# Mutations in an antibody against a gelsolin-like domain

The target is a gelsolin-like domain-containing protein from a Candidatus Lokiarchaeota archaeon. Its site spans strands, adjoining loops and a helix, combining hydrophobic side chains with several acidic ones.

Target sequence: MSMLEKQFLLFKIEEENEDFVEIEVEDGPIHMLLDKFFIFIIVDPEEKKIWIWHGENASIRKKFIAAQKAPEIRDNYGVDFKITAIDEGSEPSEFKKLVGL

Starting antibody Fv: VH: QVQLVESGGGVVRPGRSLRLSCAASGFSLLIRDMNWVRQAPGKGLEWVAYIDGIRGDKYYRDSVKGRFTISRDDSKNTLYLQMNSLRTEDTAVYYCARALLIITLSGGKIDTLSVWGLGTTVTVSS VL: DIVMTQSPLSLSVTPGEPASISCRSSQSIQDRYGKNYLDWYLQKPGHSPQLLIYLASNRASGVPDRFSGSGSGTEYTLKISRVEAEDVGVYYCMQTLEWPWTFGQGTKLEIK

Co-folded model of the target and the binder:
Amino acid sequence: MSMLEKQFLLFKIEEENEDFVEIEVEDGPIHMLLDKFFIFIIVDPEEKKIWIWHGENASIRKKFIAAQKAPEIRDNYGVDFKITAIDEGSEPSEFKKLVGL
Amino acid sequence: QVQLVESGGGVVRPGRSLRLSCAASGFSLLIRDMNWVRQAPGKGLEWVAYIDGIRGDKYYRDSVKGRFTISRDDSKNTLYLQMNSLRTEDTAVYYCARALLIITLSGGKIDTLSVWGLGTTVTVSS
Amino acid sequence: DIVMTQSPLSLSVTPGEPASISCRSSQSIQDRYGKNYLDWYLQKPGHSPQLLIYLASNRASGVPDRFSGSGSGTEYTLKISRVEAEDVGVYYCMQTLEWPWTFGQGTKLEIK
């Protein structure tokens, strides 16, 4: 596979305004950037998937905000993207492969 | 090792054309918002052009509209700036820049220029 | 076009002392939700610009906490709490509320 196939976007919920701010991903597995106190959104354009990853200590309020905003995030990338919410510790194997777990 | 490297600059007479390239490495241009920004000798920064990563919508500053075209070739992971009818006022170092995205609670997308290329020099003179 | 005006255009600072740079917009660059569409960049001598602050007050990744931004509406400030030799360069503000995106004219920071 070519080095150019690293095509993921990673967003983290911001503490103050609860915006989702992109985290620049260089070399290395994405899972090292995930944090149990936060919610992350991973956009996989090749598979047309948006993952909402809930850190195990993320607040219920932040989970609700992420669920409300996921369709709006999808609209920035394409209506045919599928949104899947997952919890830390219960990640499906497809997601584990994506983030290097 | 996210990197942007511009090329294609040179010395040309007014009225001629140049095409600048911006090669991306360490990430894919697919779905990314990209920009060109220029800096005339001894002067400040000036935004030139933008291409949206998803829809391919393009915006230009007025002084280059109709003369410059931003484009990209995703298969080559390369951004382009086609510059036609060059004028002496176009003399500058040209940078490409990748936006970092912020998605707000209102659902808006906000771009900020987090990754900049090394620059390529364009000189337009008689 | 929204005109961005920086002051001072040049300043000379003793190492360890604070510095403050102002940026004023010709019209408000705050949206109806309170977001301030103002970024700060540093261009060190011989280098490409680098992002310091986005949305008026948020530090970009890797930017030291001695840099801070503030402001709203038409008036914005970048502060450096203790200037270091590596902070030398030209600082630019930029608005991204409306096309075309526009920069201030730059503020050159030197060490005394």

All structures and binding outcomes here are computational estimates, and none has been measured. Numbering is sequential along each chain. Antibody residues are marked heavy or light, and unmarked residues belong to the target.

## Heavy alanine 99 to arginine

Heavy Ala99, in CDR-H3, only grazes Glu22. Its mutation to arginine is predicted to be affinity-reducing. The mutant cannot be placed reliably on the target, perhaps because the base of the loop lacks room for arginine.

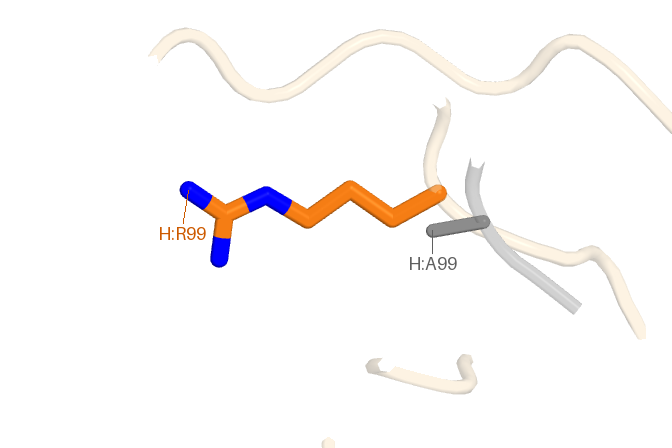
Heavy alanine 99 to arginine, with the old side chain gray and the new orange; target residues, blue elsewhere, are too distant to appear. These views use one predicted model apiece and draw its polar contacts as dashes; a bond that most other predictions lack is treated as absent in the text.

## Heavy serine 28 to alanine

Heavy Ser28, in CDR-H1, rests against Gln7. With alanine, the predicted strength of binding persists, and the starting design remains the running best. Alanine just brushes Lys6 and Gln7, suggesting that the hydroxyl contributes little.

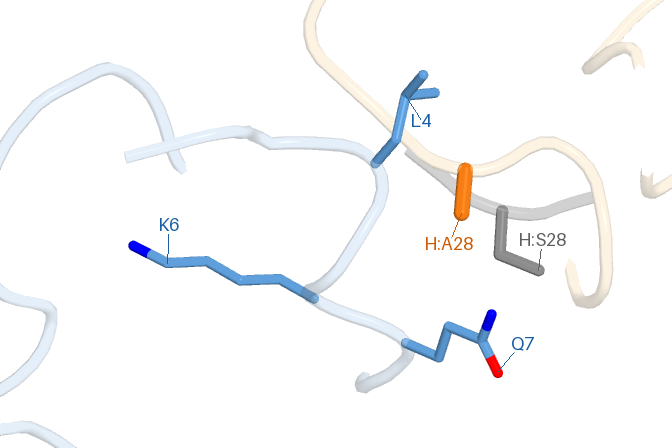
Heavy serine 28 to alanine, with Leu4, Lys6 and Gln7.

## Heavy glycine 107 to proline

The backbone of heavy Gly107, in CDR-H3, hydrogen-bonds to Glu72. The proline mutant's modelled grip on the target loosens, and its placement is uncertain. Proline lacks an amide hydrogen and restricts the backbone, either of which could disturb this loop.

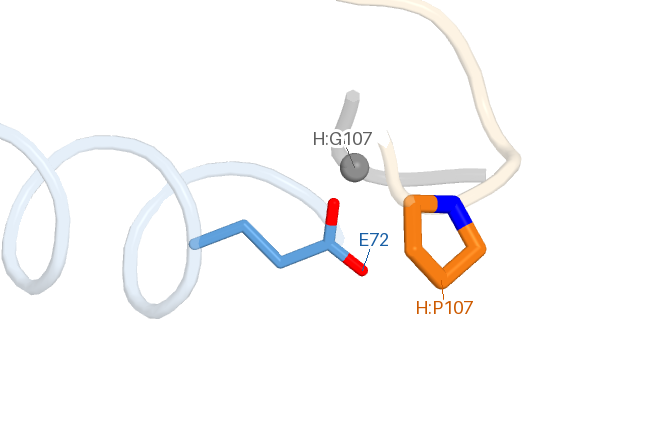
Heavy glycine 107 to proline, with Glu72.

## Heavy leucine 101 to aspartate and heavy glycine 108 to lysine

In CDR-H3, heavy Leu101 lies against Phe11 and pairs backbones with Glu22, while heavy Gly108 has no lasting contact. Together, the mutations are predicted to favor binding, and this mutant becomes the running best.

Aspartate keeps those contacts and hydrogen-bonds to Tyr77, though it sits near the like charge of Glu22. Lysine grazes Asn76. Elsewhere, heavy Ile54 and heavy Ile103 gain packing, while some contacts with Asp19 and Glu24 lapse. This comparison cannot credit either mutation alone.

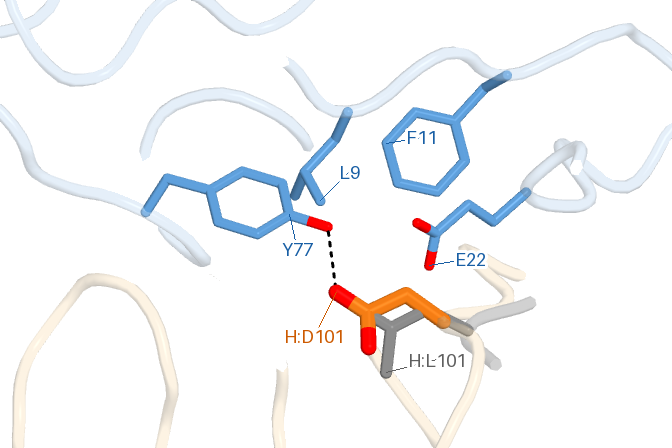
Heavy leucine 101 to aspartate, with Leu9, Phe11, Glu22 and Tyr77.

## Heavy aspartate 101 to lysine

This mutation reverses the charge of heavy Asp101, which touches Phe11, Glu22 and Tyr77. It appears to impair computed binding. Lysine retains Phe11 and the backbone bonds to Glu22, but the Tyr77 hydrogen bond and some neighboring packing disappear. A long, charged side chain may suit this partly hydrophobic spot poorly.

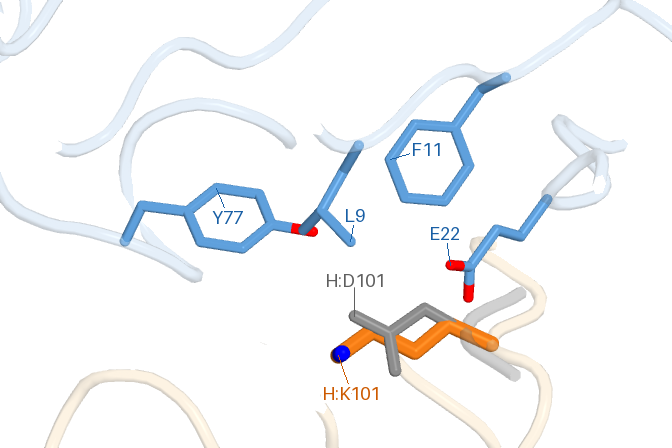
Heavy aspartate 101 to lysine, with Leu9, Phe11, Glu22 and Tyr77.

## Heavy leucine 105 to glutamate

Heavy Leu105, in CDR-H3, leans on Glu18, and its backbone hydrogen-bonds to Asp19 and Lys69. With glutamate, the modelled complex seems far more tightly bound, and the mutation is carried forward.

Glutamate keeps the Glu18 and Asp19 contacts, and heavy Ile54 gains Phe81. The contacts do not readily explain the gain, since the new carboxylate lies beside acidic residues. A polar side chain may suit this position, possibly helped by longer-range attraction to Lys69.

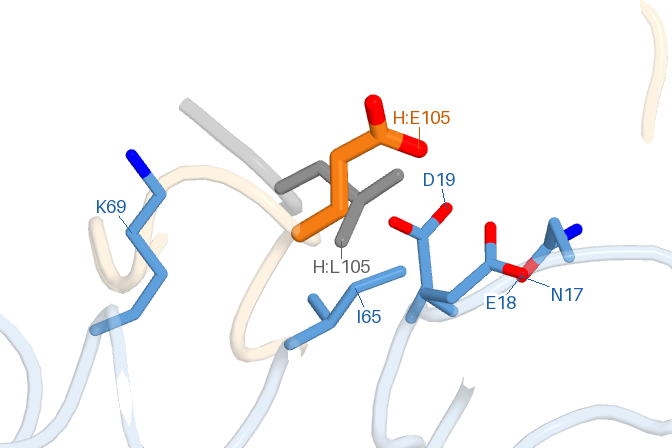
Heavy leucine 105 to glutamate, with Glu18, Asp19 and Lys69.

## Heavy leucine 100 to lysine

Heavy Leu100, in CDR-H3, sits against Val21 and Glu22. Lysine here is predicted to be strongly affinity-reducing. It touches the same residues but forms no salt bridge, and heavy Arg32 loses Leu9. An unpaired charge against Val21 may be the cost.

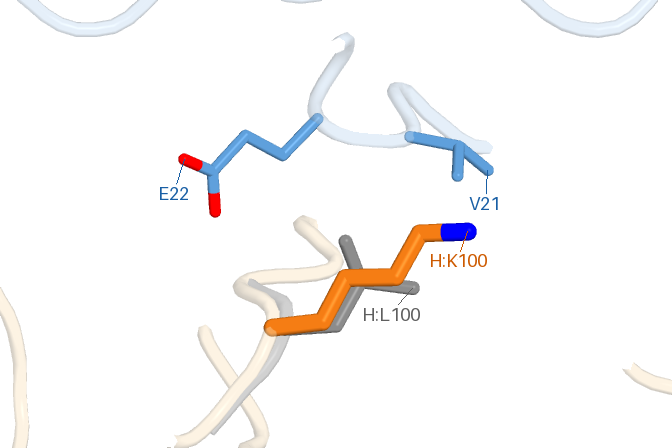
Heavy leucine 100 to lysine, with Val21 and Glu22.

## Heavy glutamate 105 to phenylalanine

Heavy Glu105 touches Glu18 and bonds to Asp19 through its backbone. For the phenylalanine mutant, the expected strength of binding shrinks sharply. The new residue keeps the Asp19 bond and engages Lys69, but contacts elsewhere with Leu9, Asn76 and Phe81 are lost. Both phenylalanine and leucine trail glutamate, suggesting that hydrophobic bulk is unhelpful here.

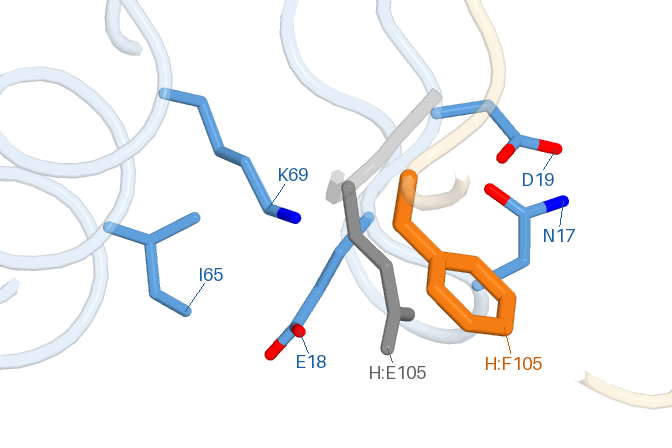
Heavy glutamate 105 to phenylalanine, with Glu18, Asp19 and Lys69.

## Heavy glycine 26 to lysine

Heavy Gly26, in CDR-H1, skims Met3 and Leu4. The lysine mutant's predicted grip loosens greatly. Lysine only brushes Met3, while heavy Arg32, heavy Ile54 and heavy Arg55 each lose packing. The local contacts explain little, though glycine may permit a loop shape that lysine strains.

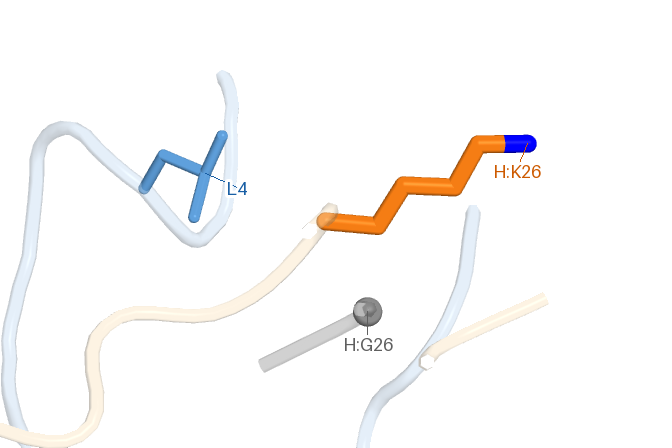
Heavy glycine 26 to lysine, with Leu4.

## Heavy isoleucine 102 to methionine

Heavy Ile102, in CDR-H3, presses against Val21. Methionine, placed in the running best, seems highly unfavorable to modelled binding, and no dependable arrangement emerges. The β-branched isoleucine may help keep this segment extended for backbone pairing.

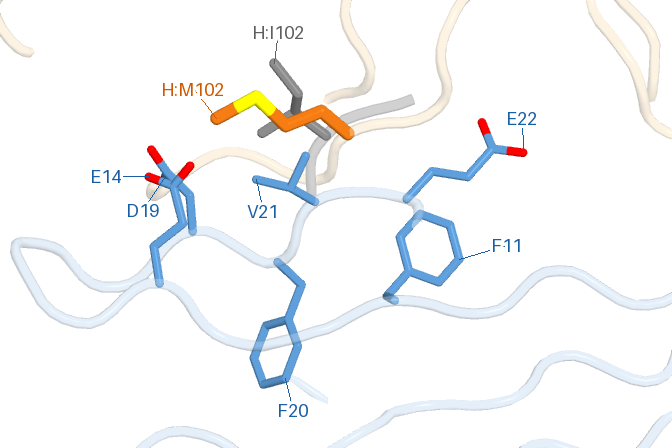
Heavy isoleucine 102 to methionine, with Asp19, Phe20, Val21 and Glu22.

## Heavy glutamate 105 to isoleucine and heavy lysine 108 to asparagine

Heavy Glu105 contacts Glu18 and Asp19, while heavy Lys108 grazes Glu72 and Asn76. Mutating both appears to impair predicted binding severely, leaving the new contacts uncertain. This fits the other hydrophobic residues tried at heavy position 105, but asparagine may share the responsibility.

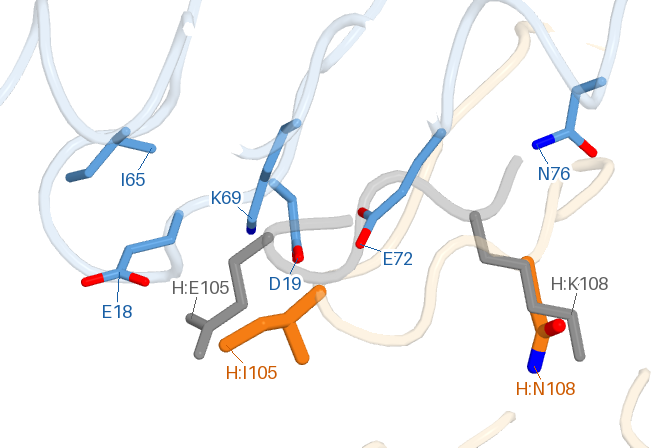
Heavy glutamate 105 to isoleucine and heavy lysine 108 to asparagine, with Glu18, Asp19, Glu72 and Asn76.

## Heavy isoleucine 102 to leucine and light lysine 35 to glutamine

Heavy Ile102 meets Val21, and light Lys35, in CDR-L1, forms a salt bridge with Asp19. With both mutations, the computed complex seems far more loosely bound and has no trustworthy geometry. Losing the β-branch, the salt bridge or both could be the cause.

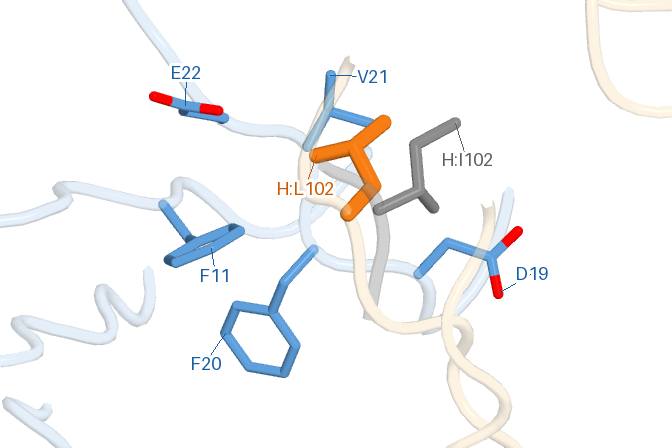
Heavy isoleucine 102 to leucine, overlaid on the earlier design's pose, with Asp19, Phe20 and Val21.

## Heavy leucine 30 to phenylalanine and heavy lysine 109 to proline

Heavy Leu30, in CDR-H1, touches Gln7. Heavy Lys109, in CDR-H3, lies along Asn76 and Tyr77, with a backbone hydrogen bond to Asn76. The pair of mutations is predicted to be strongly affinity-reducing, with no reliable placement. Proline may disrupt that bond, although its effect cannot be separated from phenylalanine's.

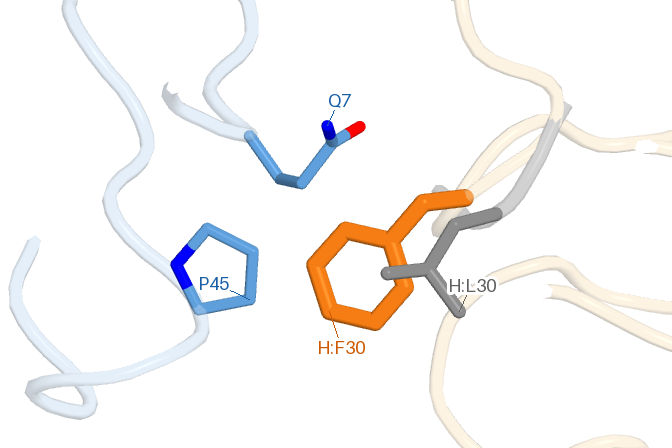
Heavy leucine 30 to phenylalanine, overlaid on the earlier design's pose, with Gln7 and Pro45.

## Heavy arginine 32 to lysine and heavy arginine 55 to serine

Heavy Arg32, in CDR-H1, touches Leu9 and salt-bridges to Glu22. Heavy Arg55, in CDR-H2, rests on Tyr77 and hydrogen-bonds to the Asp75 backbone. For this mutant, predicted binding strength shrinks greatly, and the interface is unresolved. The shorter side chains may miss partners that arginine reaches at either site.

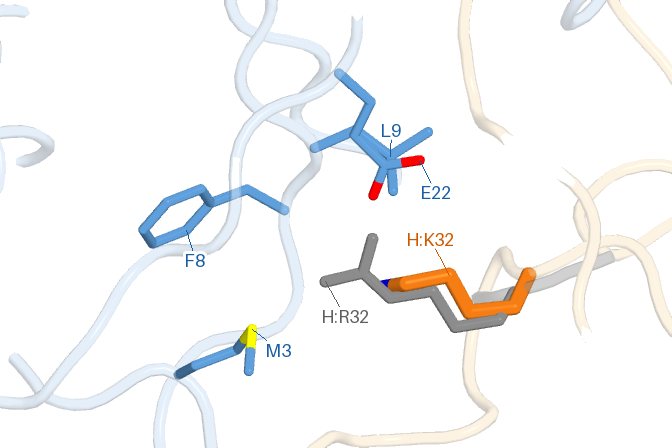
Heavy arginine 32 to lysine, overlaid on the earlier design's pose, with Phe8, Leu9 and Glu22.

## Heavy isoleucine 103 to histidine

Heavy Ile103, in CDR-H3, nestles among Phe11, Ile73 and Tyr77 and pairs backbones with Phe20. The histidine mutant's expected grip neither tightens nor loosens appreciably, so isoleucine stays. Histidine preserves these contacts and hydrogen-bonds to Asn76 and Tyr77. Those gains may be offset by burying a polar ring, or by contacts lost at heavy Ile54 and heavy Lys109.

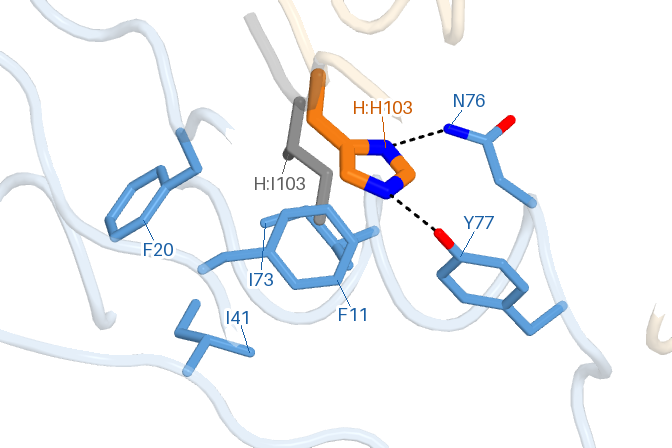
Heavy isoleucine 103 to histidine, with Phe11, Phe20, Ile73, Asn76 and Tyr77.

## Heavy isoleucine 102 to phenylalanine

An aromatic residue replaces heavy Ile102, the neighbor of Val21. The mutation seems highly unfavorable to computed binding, and the contacts cannot be assigned. As with methionine, hydrophobicity alone looks insufficient, which points to isoleucine's shape.

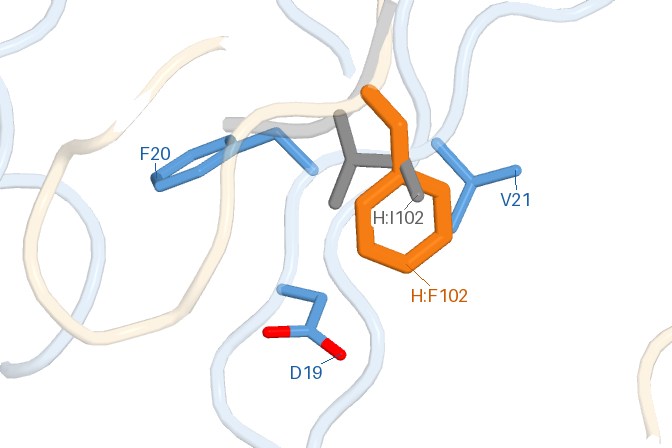
Heavy isoleucine 102 to phenylalanine, with Asp19, Phe20 and Val21.

## Heavy threonine 104 to tryptophan

Heavy Thr104, in CDR-H3, makes only glancing contact with Glu18 and Asp19. Tryptophan appears to impair modelled binding severely, and the mutant's position is uncertain. A small, β-branched residue may be needed to maintain the loop's shape.

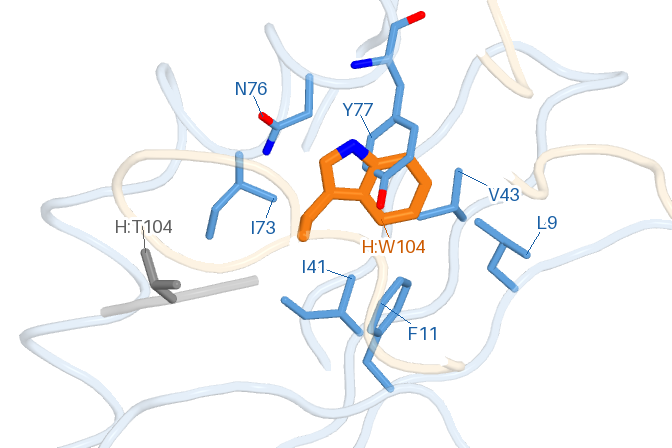
Heavy threonine 104 to tryptophan, overlaid on the earlier design's pose, with Leu9, Phe11, Ile73 and Tyr77.

## Heavy aspartate 101 to leucine

Heavy Asp101 touches Phe11 and pairs backbones with Glu22, close to its negative charge. With leucine restored, the predicted complex seems more tightly bound, and this mutant becomes the running best.

Leucine keeps the backbone bonds and adds contact with Leu9, probably benefiting from both hydrophobic packing and relief of repulsion. The earlier paired gain may therefore have come from heavy Lys108, although the background has since changed.

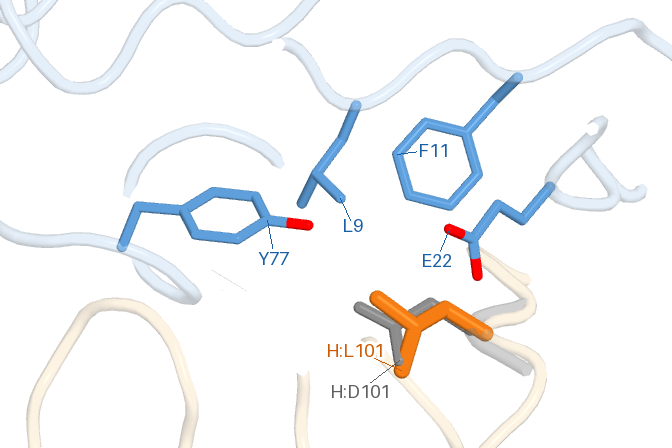
Heavy aspartate 101 to leucine, with Leu9, Phe11, Glu22 and Tyr77.

## The resulting design

This last mutant is the best overall and is predicted to bind far better than the start. It carries heavy leucine 105 to glutamate and heavy glycine 108 to lysine.

Final sequence: VH: QVQLVESGGGVVRPGRSLRLSCAASGFSLLIRDMNWVRQAPGKGLEWVAYIDGIRGDKYYRDSVKGRFTISRDDSKNTLYLQMNSLRTEDTAVYYCARALLIITESGKKIDTLSVWGLGTTVTVSS VL: DIVMTQSPLSLSVTPGEPASISCRSSQSIQDRYGKNYLDWYLQKPGHSPQLLIYLASNRASGVPDRFSGSGSGTEYTLKISRVEAEDVGVYYCMQTLEWPWTFGQGTKLEIK

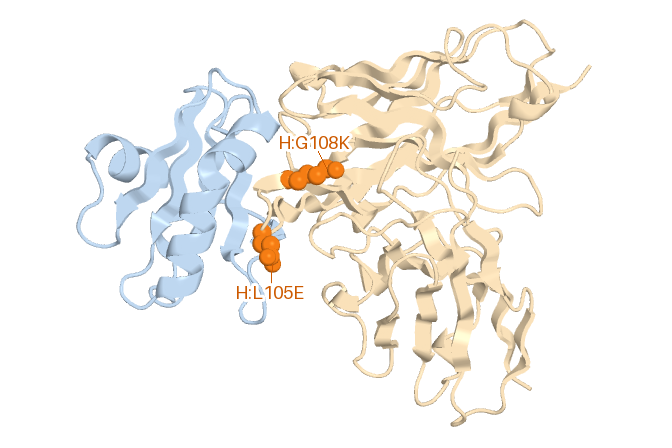
The final complex, with the target pale blue, the antibody pale orange and side chains that differ from the start as orange spheres.

## What the target wants

The predictions favor a CDR-H3 whose backbone pairs with Glu22 and Phe20 through heavy positions 101 and 103. They prefer leucines at heavy 100 and 101, against Val21, Leu9 and Phe11, and isoleucine at heavy 102. Heavy 103 accepts isoleucine or histidine between the strands and helix. Farther along, the favored combination is heavy Thr104, Glu105, Gly107 and Lys108, though the evidence for that lysine is indirect.

Around this core, the best model retains salt bridges from heavy Arg32 to Glu22, heavy Arg98 to Glu24 and light Lys35 to Asp19. Heavy Ile54, Arg55 and Lys109 surround Tyr77.

The predictions disfavor lysine at heavy 100, either charge at heavy 101, hydrophobic residues at heavy 105 and proline at heavy 107. They also warn against enlarging heavy Gly26, Ala99 or Thr104, however lightly these touch the target.